# A nanobody against ribosomal protein uL24

The target, large ribosomal subunit protein uL24: MAKGLRIKRDDTVKVITGKDRGKTGRVLRVDPGRRRVFVEGLNMRKRHERPQQVPGTQRGSEVGGVVESEGPIHVSNVMLLDPNSGEPSRVGVRREDGRRVRVARRSGEKID

The starting nanobody (VHH): QVQLQESGGGLVQAGGSLRLSCAASGNISGADYMGWYRQAPGKEREFVAGIYSDGHTNYADSVKGRFTISRDNAKNTVYLQMNSLKPEDTAVYYCAVKFWSSVDPEATDSYWGQGTQVTVSS

A model of the two together, with the target as the first chain:
Amino acid sequence: MAKGLRIKRDDTVKVITGKDRGKTGRVLRVDPGRRRVFVEGLNMRKRHERPQQVPGTQRGSEVGGVVESEGPIHVSNVMLLDPNSGEPSRVGVRREDGRRVRVARRSGEKID
Amino acid sequence: QVQLQESGGGLVQAGGSLRLSCAASGNISGADYMGWYRQAPGKEREFVAGIYSDGHTNYADSVKGRFTISRDNAKNTVYLQMNSLKPEDTAVYYCAVKFWSSVDPEATDSYWGQGTQVTVSS
């Protein structure tokens, strides 16, 4: 059962294709099931939130409006920026003392 | 070609502050990444701080909260503000400017400065 992405929250990534190509940002969260990441300030989307009832009150207390948030970006459209060099790199996995650690494949250096 | 020159290093007491500057001979407004690295005698060079073209910054854990990287495109300069300096911050500090290709995502042109010595005495 496959799960988990090699890109993690708080990684810095570069968008390498599609909308936002060439832009950089910090990963706010990941969606492993859809193989998507959410990158701060990128793929911004607007939506109208429906008014909703405030808990513990009578109906008639509602909040709504236009919000902007980061939309998903498929993991294949981003590349890790190695924190040790600032350069784009694919992410590999290596075993050290029975533990899996992430490495930047370009340099061979650990990134965790 | 881009040539880089660091300045602002020197001797400072622990707890003091320094601001490093990295002046570029070429236009760095299009640079994808600017970073500061340091190397103490007998040790490998280590990452200190980086700033991306969109203003996003990243710092080594050992300097978070004490160091701030910034850039001034009009002056073609990248800065490192170093506060609350400790003896373990003693090193030669290097700046780097990097450009990556929009065509080949792994292609990078990197330019490095000559280094500036920072010495923190106790």
């Amino acid at each position: 059962m496959a799960k988990g992405l090699r890109i993690k929250r708080d990684d810095t990534v570069k968008v390498i294709t599609g909308k936002d190509r060439g832009k950089t940002g910090r990963v706010l969260r990941v969606d492993p099931g859809r193989r998507r990441v959410f990158v701060e300030g990128l793929n911004m989307r607007k939506r109208h939130e429906r008014p909703q009832q405030v808990p513990g009150t009578q109906r008639g207390s509602e909040v709504g409006g236009v919000v902007e948030s980061e939309g998903p970006i498929h993991v294949s459209n981003v590349m890790l920026l190695d924190p040790n060099s600032g350069e784009p790199s694919r992410v590999g996995v290596r075993r050290e003392d029975g533990r899996r650690v992430r490495v930047a494949r370009r340099s061979g250096e650990k990134i965790d | 070609q881009v040539q880089l020159q660091e300045s602002g290093g020197g001797l400072v007491q622990a707890g003091g502050s320094l601001r490093l500057s990295c002046a570029a001979s070429g236009n760095i407004s299009g640079a994808d990444y600017m970073g500061w690295y340091r190397q103490a005698p007998g040790k490998e060079r280590e990452f200190v701080a980086g700033i991306y073209s969109d203003g996003h910054t990243n710092y080594a854990d050992s300097v978070k909260g004490r160091f701030t990287i910034s850039r001034d495109n009009a002056k073609n300069t990248v800065y490192l503000q170093m506060n609350s300096l400790k003896p373990e911050d003693t090193a030669v500090y290097y700046c780097a400017v990097k450009f990556w290709s929009s065509v080949d995502p792994e292609a990078t042109d990197s330019y490095w400065g000559q280094g500036t010595q920072v010495t923190v005495s106790s």

All structures and outcomes here came from model predictions, not experiments. Residues are numbered sequentially along each chain, not by an antibody scheme.

The site combined target strand residues, including T12, K14, T24, R26, M79 and L81, with loop residues I16, R21, D82 through P88, and R106. The binder's CDR2 lay over the strands, its CDR3 reached from target K14 to R106, and its CDR1 and framework met the loop around target S85.

## CDR3 from target R21 to R106

In round 1, predicted binding after S102Y/S110K was much weaker. The serines had only grazed target R21 and E87, respectively, and the variant had no reliable pose. Such light contacts did not explain the loss, and neither substitution could be blamed alone.

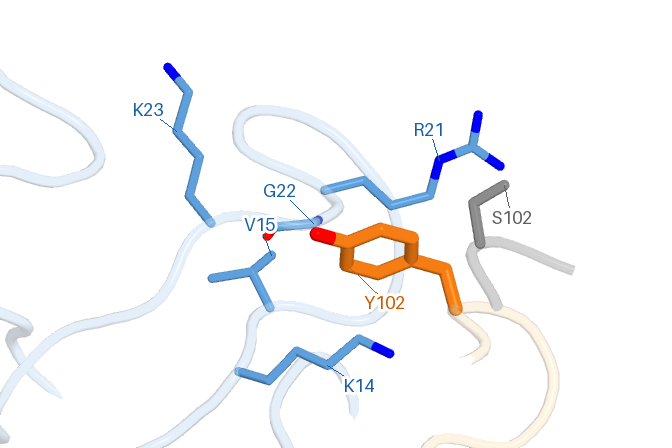
S102Y laid onto the earlier pose near target R21 and G22, with old side chains gray, new ones orange and target residues blue. Throughout, dashed lines are the polar contacts of just the one model drawn; some don't hold up in repeat predictions, and the text doesn't count them.

With W100F/E106I in round 2, modelled affinity rose sharply, and this became the working design. F100 kept the tryptophan's packing on target K14 and P88 while trading L81 for E87. I106, like the glutamate, packed on target M79 and made a backbone hydrogen bond to target R106. Binder Y37 and Y52 gained hydrogen bonds to the target backbone at N84 and G86. A nonpolar side chain plausibly suited methionine better, though the credit belonged to the pair.

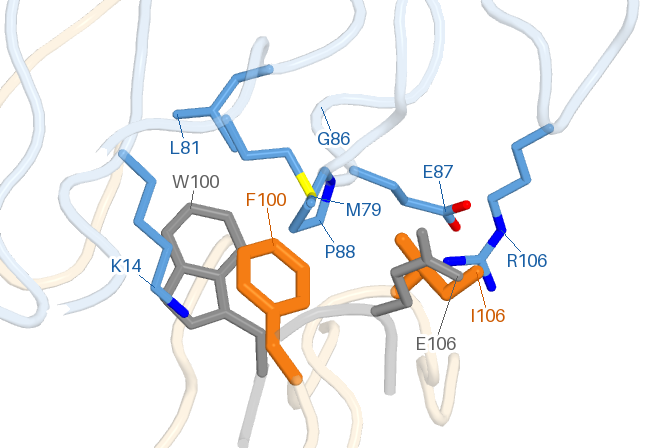
W100F/E106I among target K14, M79, L81, E87, P88 and R106.

Round 3's variant, P105E, behaved in the prediction as a badly compromised binder. The proline had rested on target M79, and the glutamate variant found no dependable pose. It probably cost CDR3 rigidity while putting charge against a greasy surface.

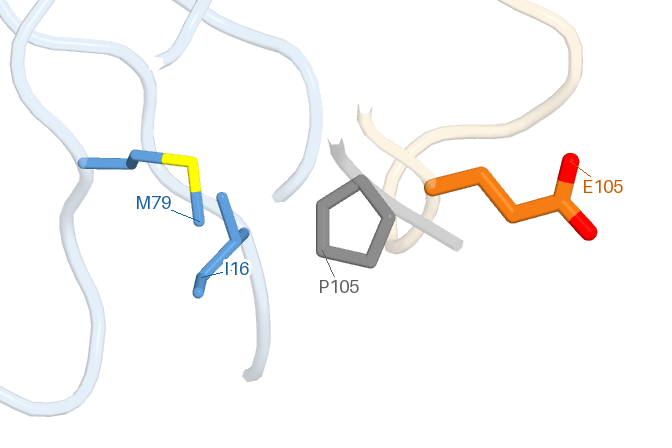
P105E beside target I16 and M79.

F100H, in round 4, was expected to weaken binding. The phenylalanine had packed on target K14, E87 and P88, whereas the histidine packed against and hydrogen-bonded to target R29 in a different pose. A smaller, more polar ring apparently held the original site less well.

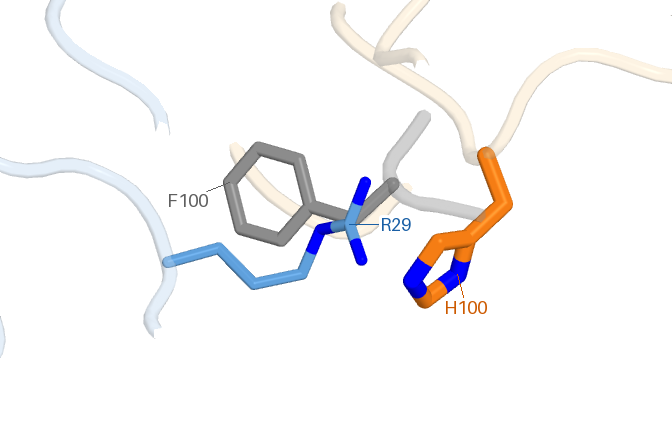
F100H near target R29, with the old binder laid onto the new pose.

## The target's strands and E87 loop

Introducing Y52L/D54S in round 5 gave far looser predicted binding. Binder Y52 had covered target T24, L81 and G86 and hydrogen-bonded to the G86 backbone, while D54 had hydrogen-bonded to target T24. No convincing pose remained. Leucine lacks tyrosine's flat ring and hydroxyl, but the serine may also have contributed.

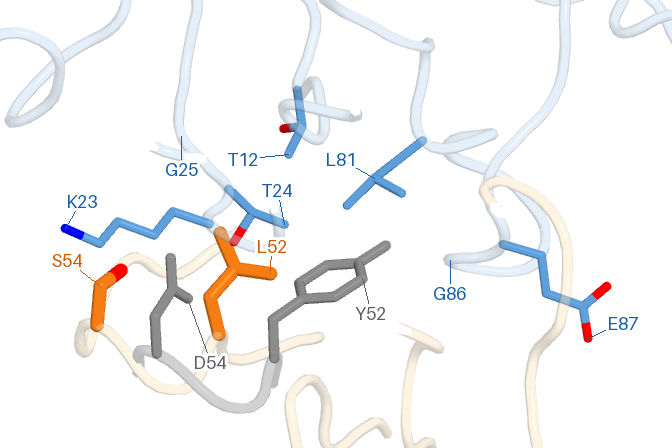
Y52L/D54S near target T24, L81 and G86.

Built from the working design in round 6, T108K was predicted to be by far the weaker binder. The threonine had packed on target E87 and hydrogen-bonded to target R106; with lysine, the model could not settle on a pose. Despite the nearby glutamate, a long cation may have fitted poorly beside that arginine.

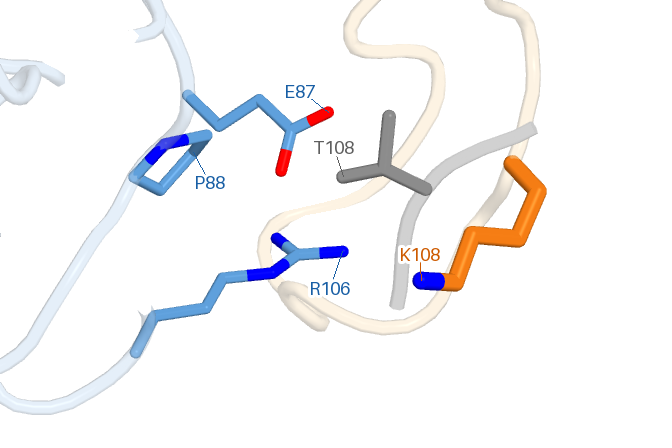
T108K beside target E87, P88 and R106.

Computed binding after N58D/T108V, in round 7, was weaker. Binder N58 had hydrogen-bonded to target T12, but the aspartate made no consistent contact. V108 packed on target E87 and P88, without a hydroxyl to bond to target R106. Binder Y37 and Y52 also lost their bonds to the target's N84 and G86 backbone. Either substitution could have been responsible.

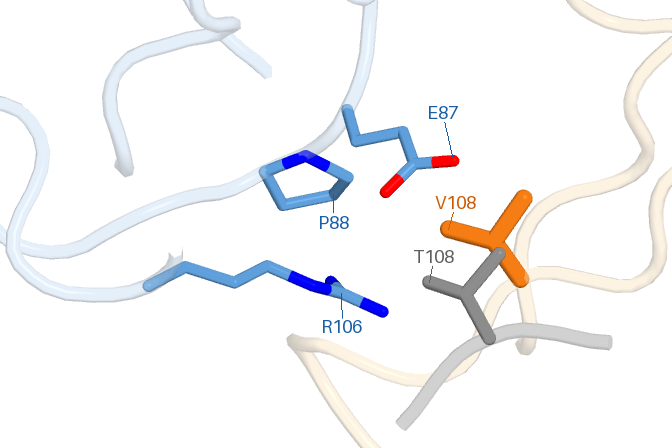
T108V beside target E87, P88 and R106.

With S102L in round 8, predicted affinity rose, and the substitution joined the working design. Where serine had brushed target R21, L102 hydrogen-bonded to it through the backbone. Binder S101 regained a backbone bond to target K14 and F100 returned to target L81, although D54 lost its hydrogen bonding to target T24. Leucine may have helped by reseating the loop.

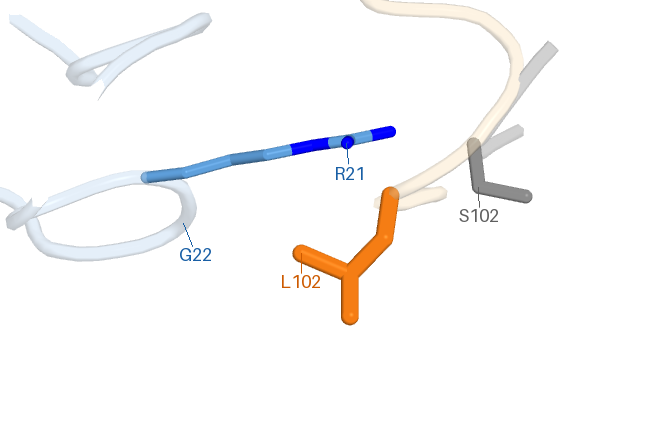
S102L near target R21 and G22.

Round 9's K98Y/T108K was modelled as a severely compromised binder. Binder K98 had formed a salt bridge with target E87 and a hydrogen bond to the S85 backbone, and T108 had packed on E87. No credible pose emerged. Tyrosine could not supply the salt bridge, but T108K had already been damaging alone.

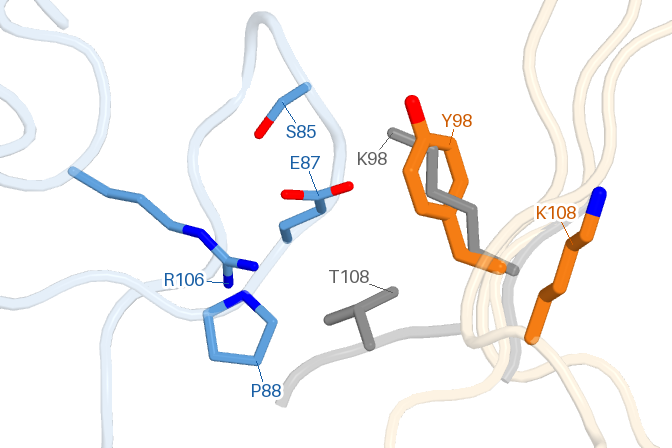
K98Y/T108K laid onto the earlier pose near target S85, E87 and R106.

## Contacts across the three CDRs

H56V, in round 10, was expected to weaken binding greatly. The histidine had hydrogen-bonded to target T12 and packed on T12 and R26, while valine only skimmed target T12, T24 and G25. In this setting, the shorter side chain seemed unable to reach the strands properly.

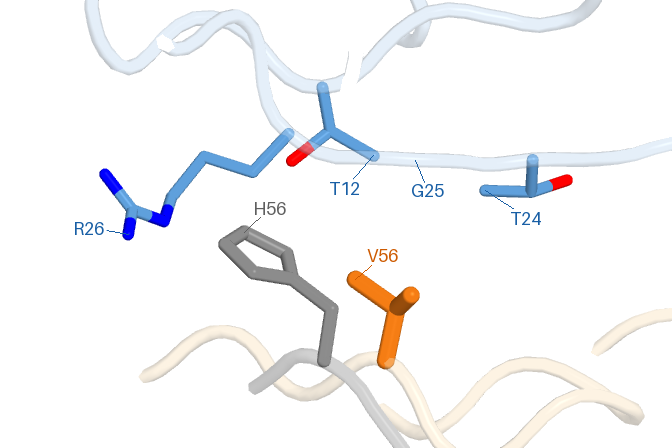
H56V facing target T12, T24, G25 and R26.

Introducing K98Q/S101Q in round 11 made computed binding much looser, with no trustworthy pose. Neutral glutamine could not replace the charge pairing of binder K98 with target E87. Binder S101 had bonded to target K14 through its backbone, which a larger side chain might also have disturbed.

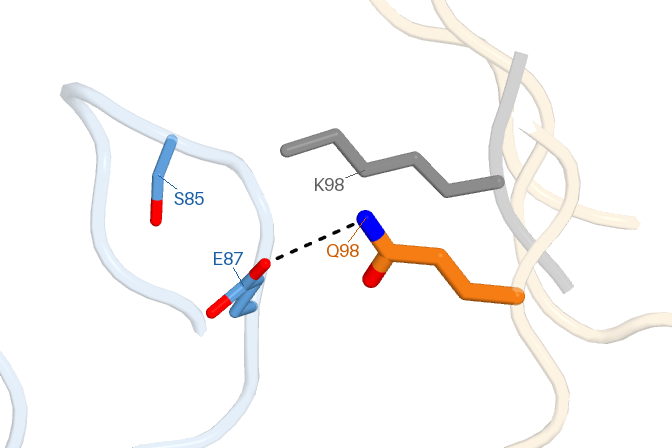
K98Q beside target S85 and E87.

The Y33R/S53G variant of round 12 was predicted to bind far more weakly than the working design. Binder Y33 had lain against target S85 and G86, and S53 had scarcely met target T24. The variant could not be placed reliably, perhaps from losing a flat ring on the loop or from a more flexible CDR2.

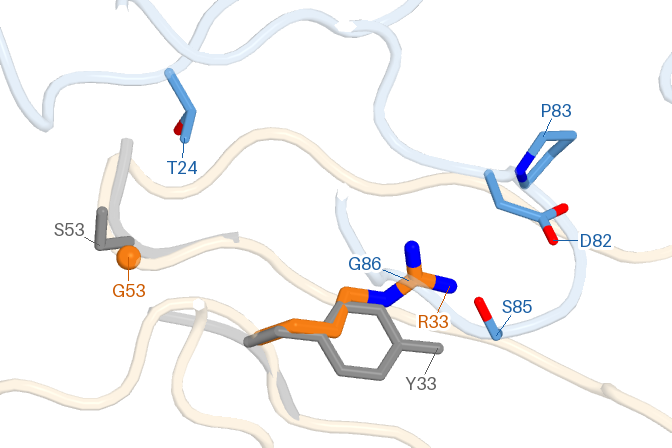
Y33R/S53G laid onto the earlier pose near target T24, S85 and G86.

Predicted binding after D104L/T108D, in round 13, was much weaker, and the pose was unresolved. Binder D104 had been marginal to target K14, while T108 had packed on target E87. An aspartate there may have repelled the glutamate, though it was not tested separately.

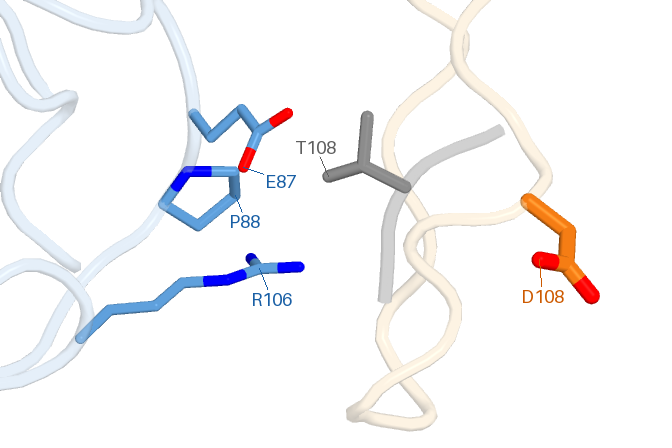
T108D laid onto the earlier pose near target E87, P88 and R106.

With K98S/I106R in round 14, modelled affinity fell steeply, leaving no firm pose. Serine gave up the lysine's salt bridge to target E87. Binder I106 had packed on the target's own R106, so the new arginine probably brought like charges together. Either could account for the fall.

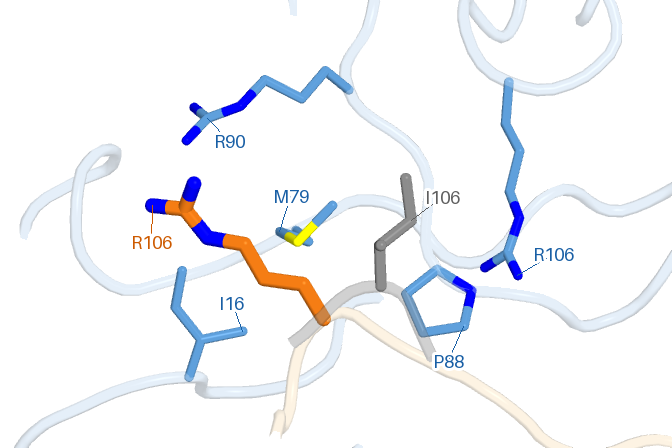
I106R near target M79, R90 and R106.

Round 15's S101V/T108N behaved as a compromised binder in the model and adopted another pose. Binder S101 and T108 had met target K14 and E87. Now V101 grazed target R47, and N108 bonded backbone to backbone with target E70. These contacts did not reveal which substitution prompted the move.

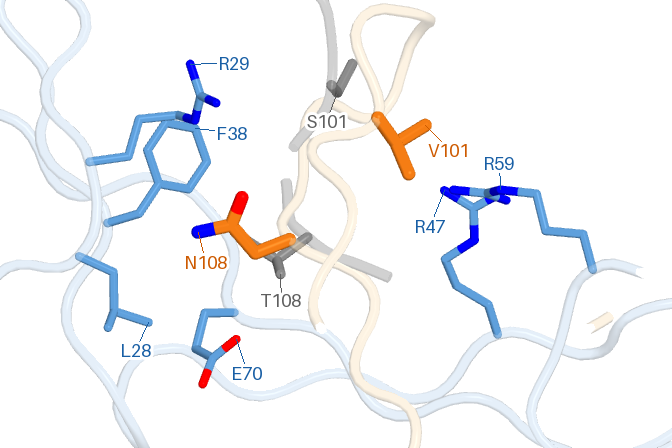
S101V/T108N near target R47 and E70, with the old binder laid onto the new pose.

## The CDR2 turn and the middle of CDR3

D54G/H56V, in round 16, was expected to strengthen binding and became the working design. Binder position 54 stayed peripheral to target T24. V56 lacked histidine's hydrogen bond but packed on target T12, G25 and R26, while binder N58 and the T57 backbone gained hydrogen bonds to R26. Since H56V alone had fared badly in the same background, glycine made the difference, perhaps by letting the turn settle closer to the strands.

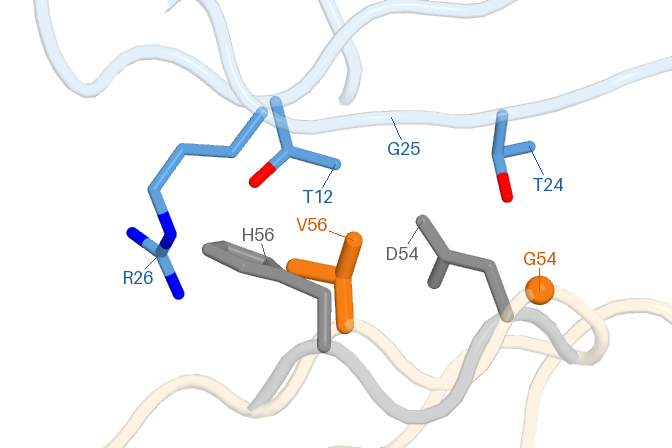
D54G/H56V against target T12, T24, G25 and R26.

Introducing F100W/L102P in round 17 loosened predicted binding. W100 kept phenylalanine's contacts, added target T24 and hydrogen-bonded to the G86 backbone, while binder Y52 lost its own bond there. P102 retained the backbone bond to target R21 but not leucine's packing on it, and binder S101 lost its bond to target K14. The larger ring or the stiffer backbone may have displaced its neighbors.

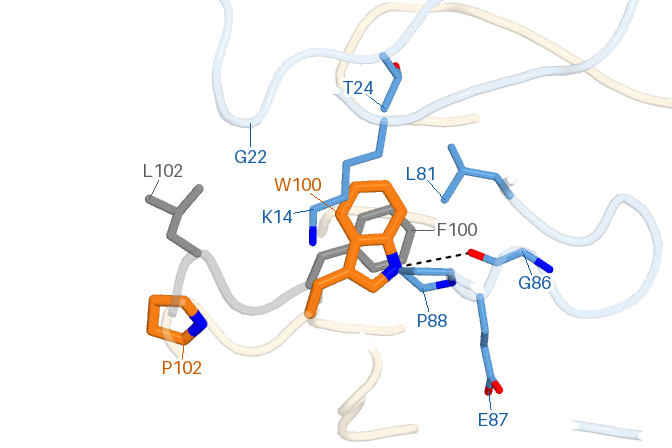
F100W/L102P among target K14, T24, L81, G86 and P88.

Built from the working design in round 18, K98H/F100N was computed to be a much weaker binder, without an assured pose. Histidine, shorter and mostly neutral, was an unlikely replacement for lysine at target E87. Asparagine offered little of phenylalanine's surface for target K14, L81 and P88. Their effects could not be separated.

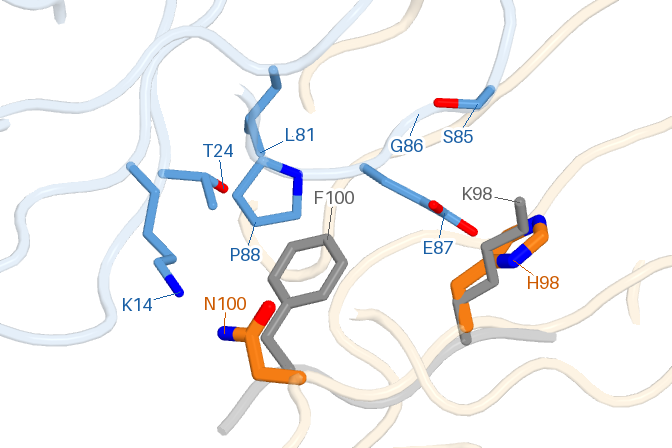
K98H/F100N laid onto the earlier pose near target K14, L81, E87 and P88.

## What this surface asks of a binder

The best design came from round 16 and carried D54G/H56V/W100F/S102L/E106I. It was predicted to bind far better than the start, with a confidently modelled interface.

Its sequence: QVQLQESGGGLVQAGGSLRLSCAASGNISGADYMGWYRQAPGKEREFVAGIYSGGVTNYADSVKGRFTISRDNAKNTVYLQMNSLKPEDTAVYYCAVKFFSLVDPIATDSYWGQGTQVTVSS

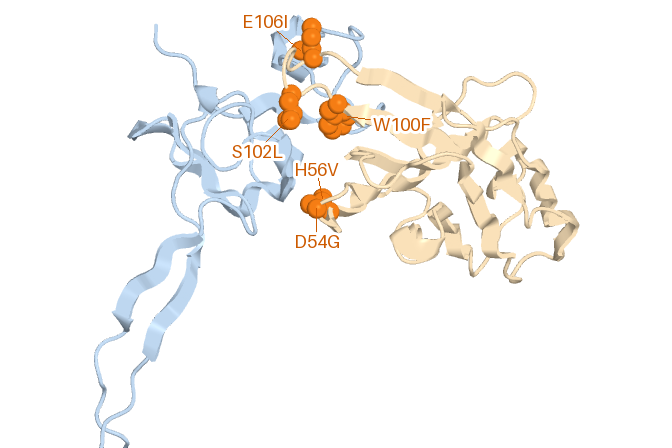
The final complex, with the target pale blue, the binder pale orange and side chains that differ from the start as orange spheres.

The predictions favored a nonpolar CDR3 surface: binder F100 over target K14, L81 and P88, P105 and I106 against target M79, and L102 along target R21. They also favored keeping binder K98 paired with target E87, and the small, neutral T108 beside it. Every replacement of K98 fared badly, although always alongside another substitution.

Elsewhere, the favored design kept binder aromatics Y33, Y37, F47 and Y52 against the target's N84 to G86 stretch, with N58 hydrogen-bonding to target T12 and R26. Valine at binder position 56 was favored only together with glycine at 54.

The clearest things to avoid in the binder were glutamate at 105, lysine at 108, histidine at 100 and V56 without G54. Paired substitutions suggested similar caution about other charges at 106 and 108, and about losing the aromatic rings at 33, 52 and 100.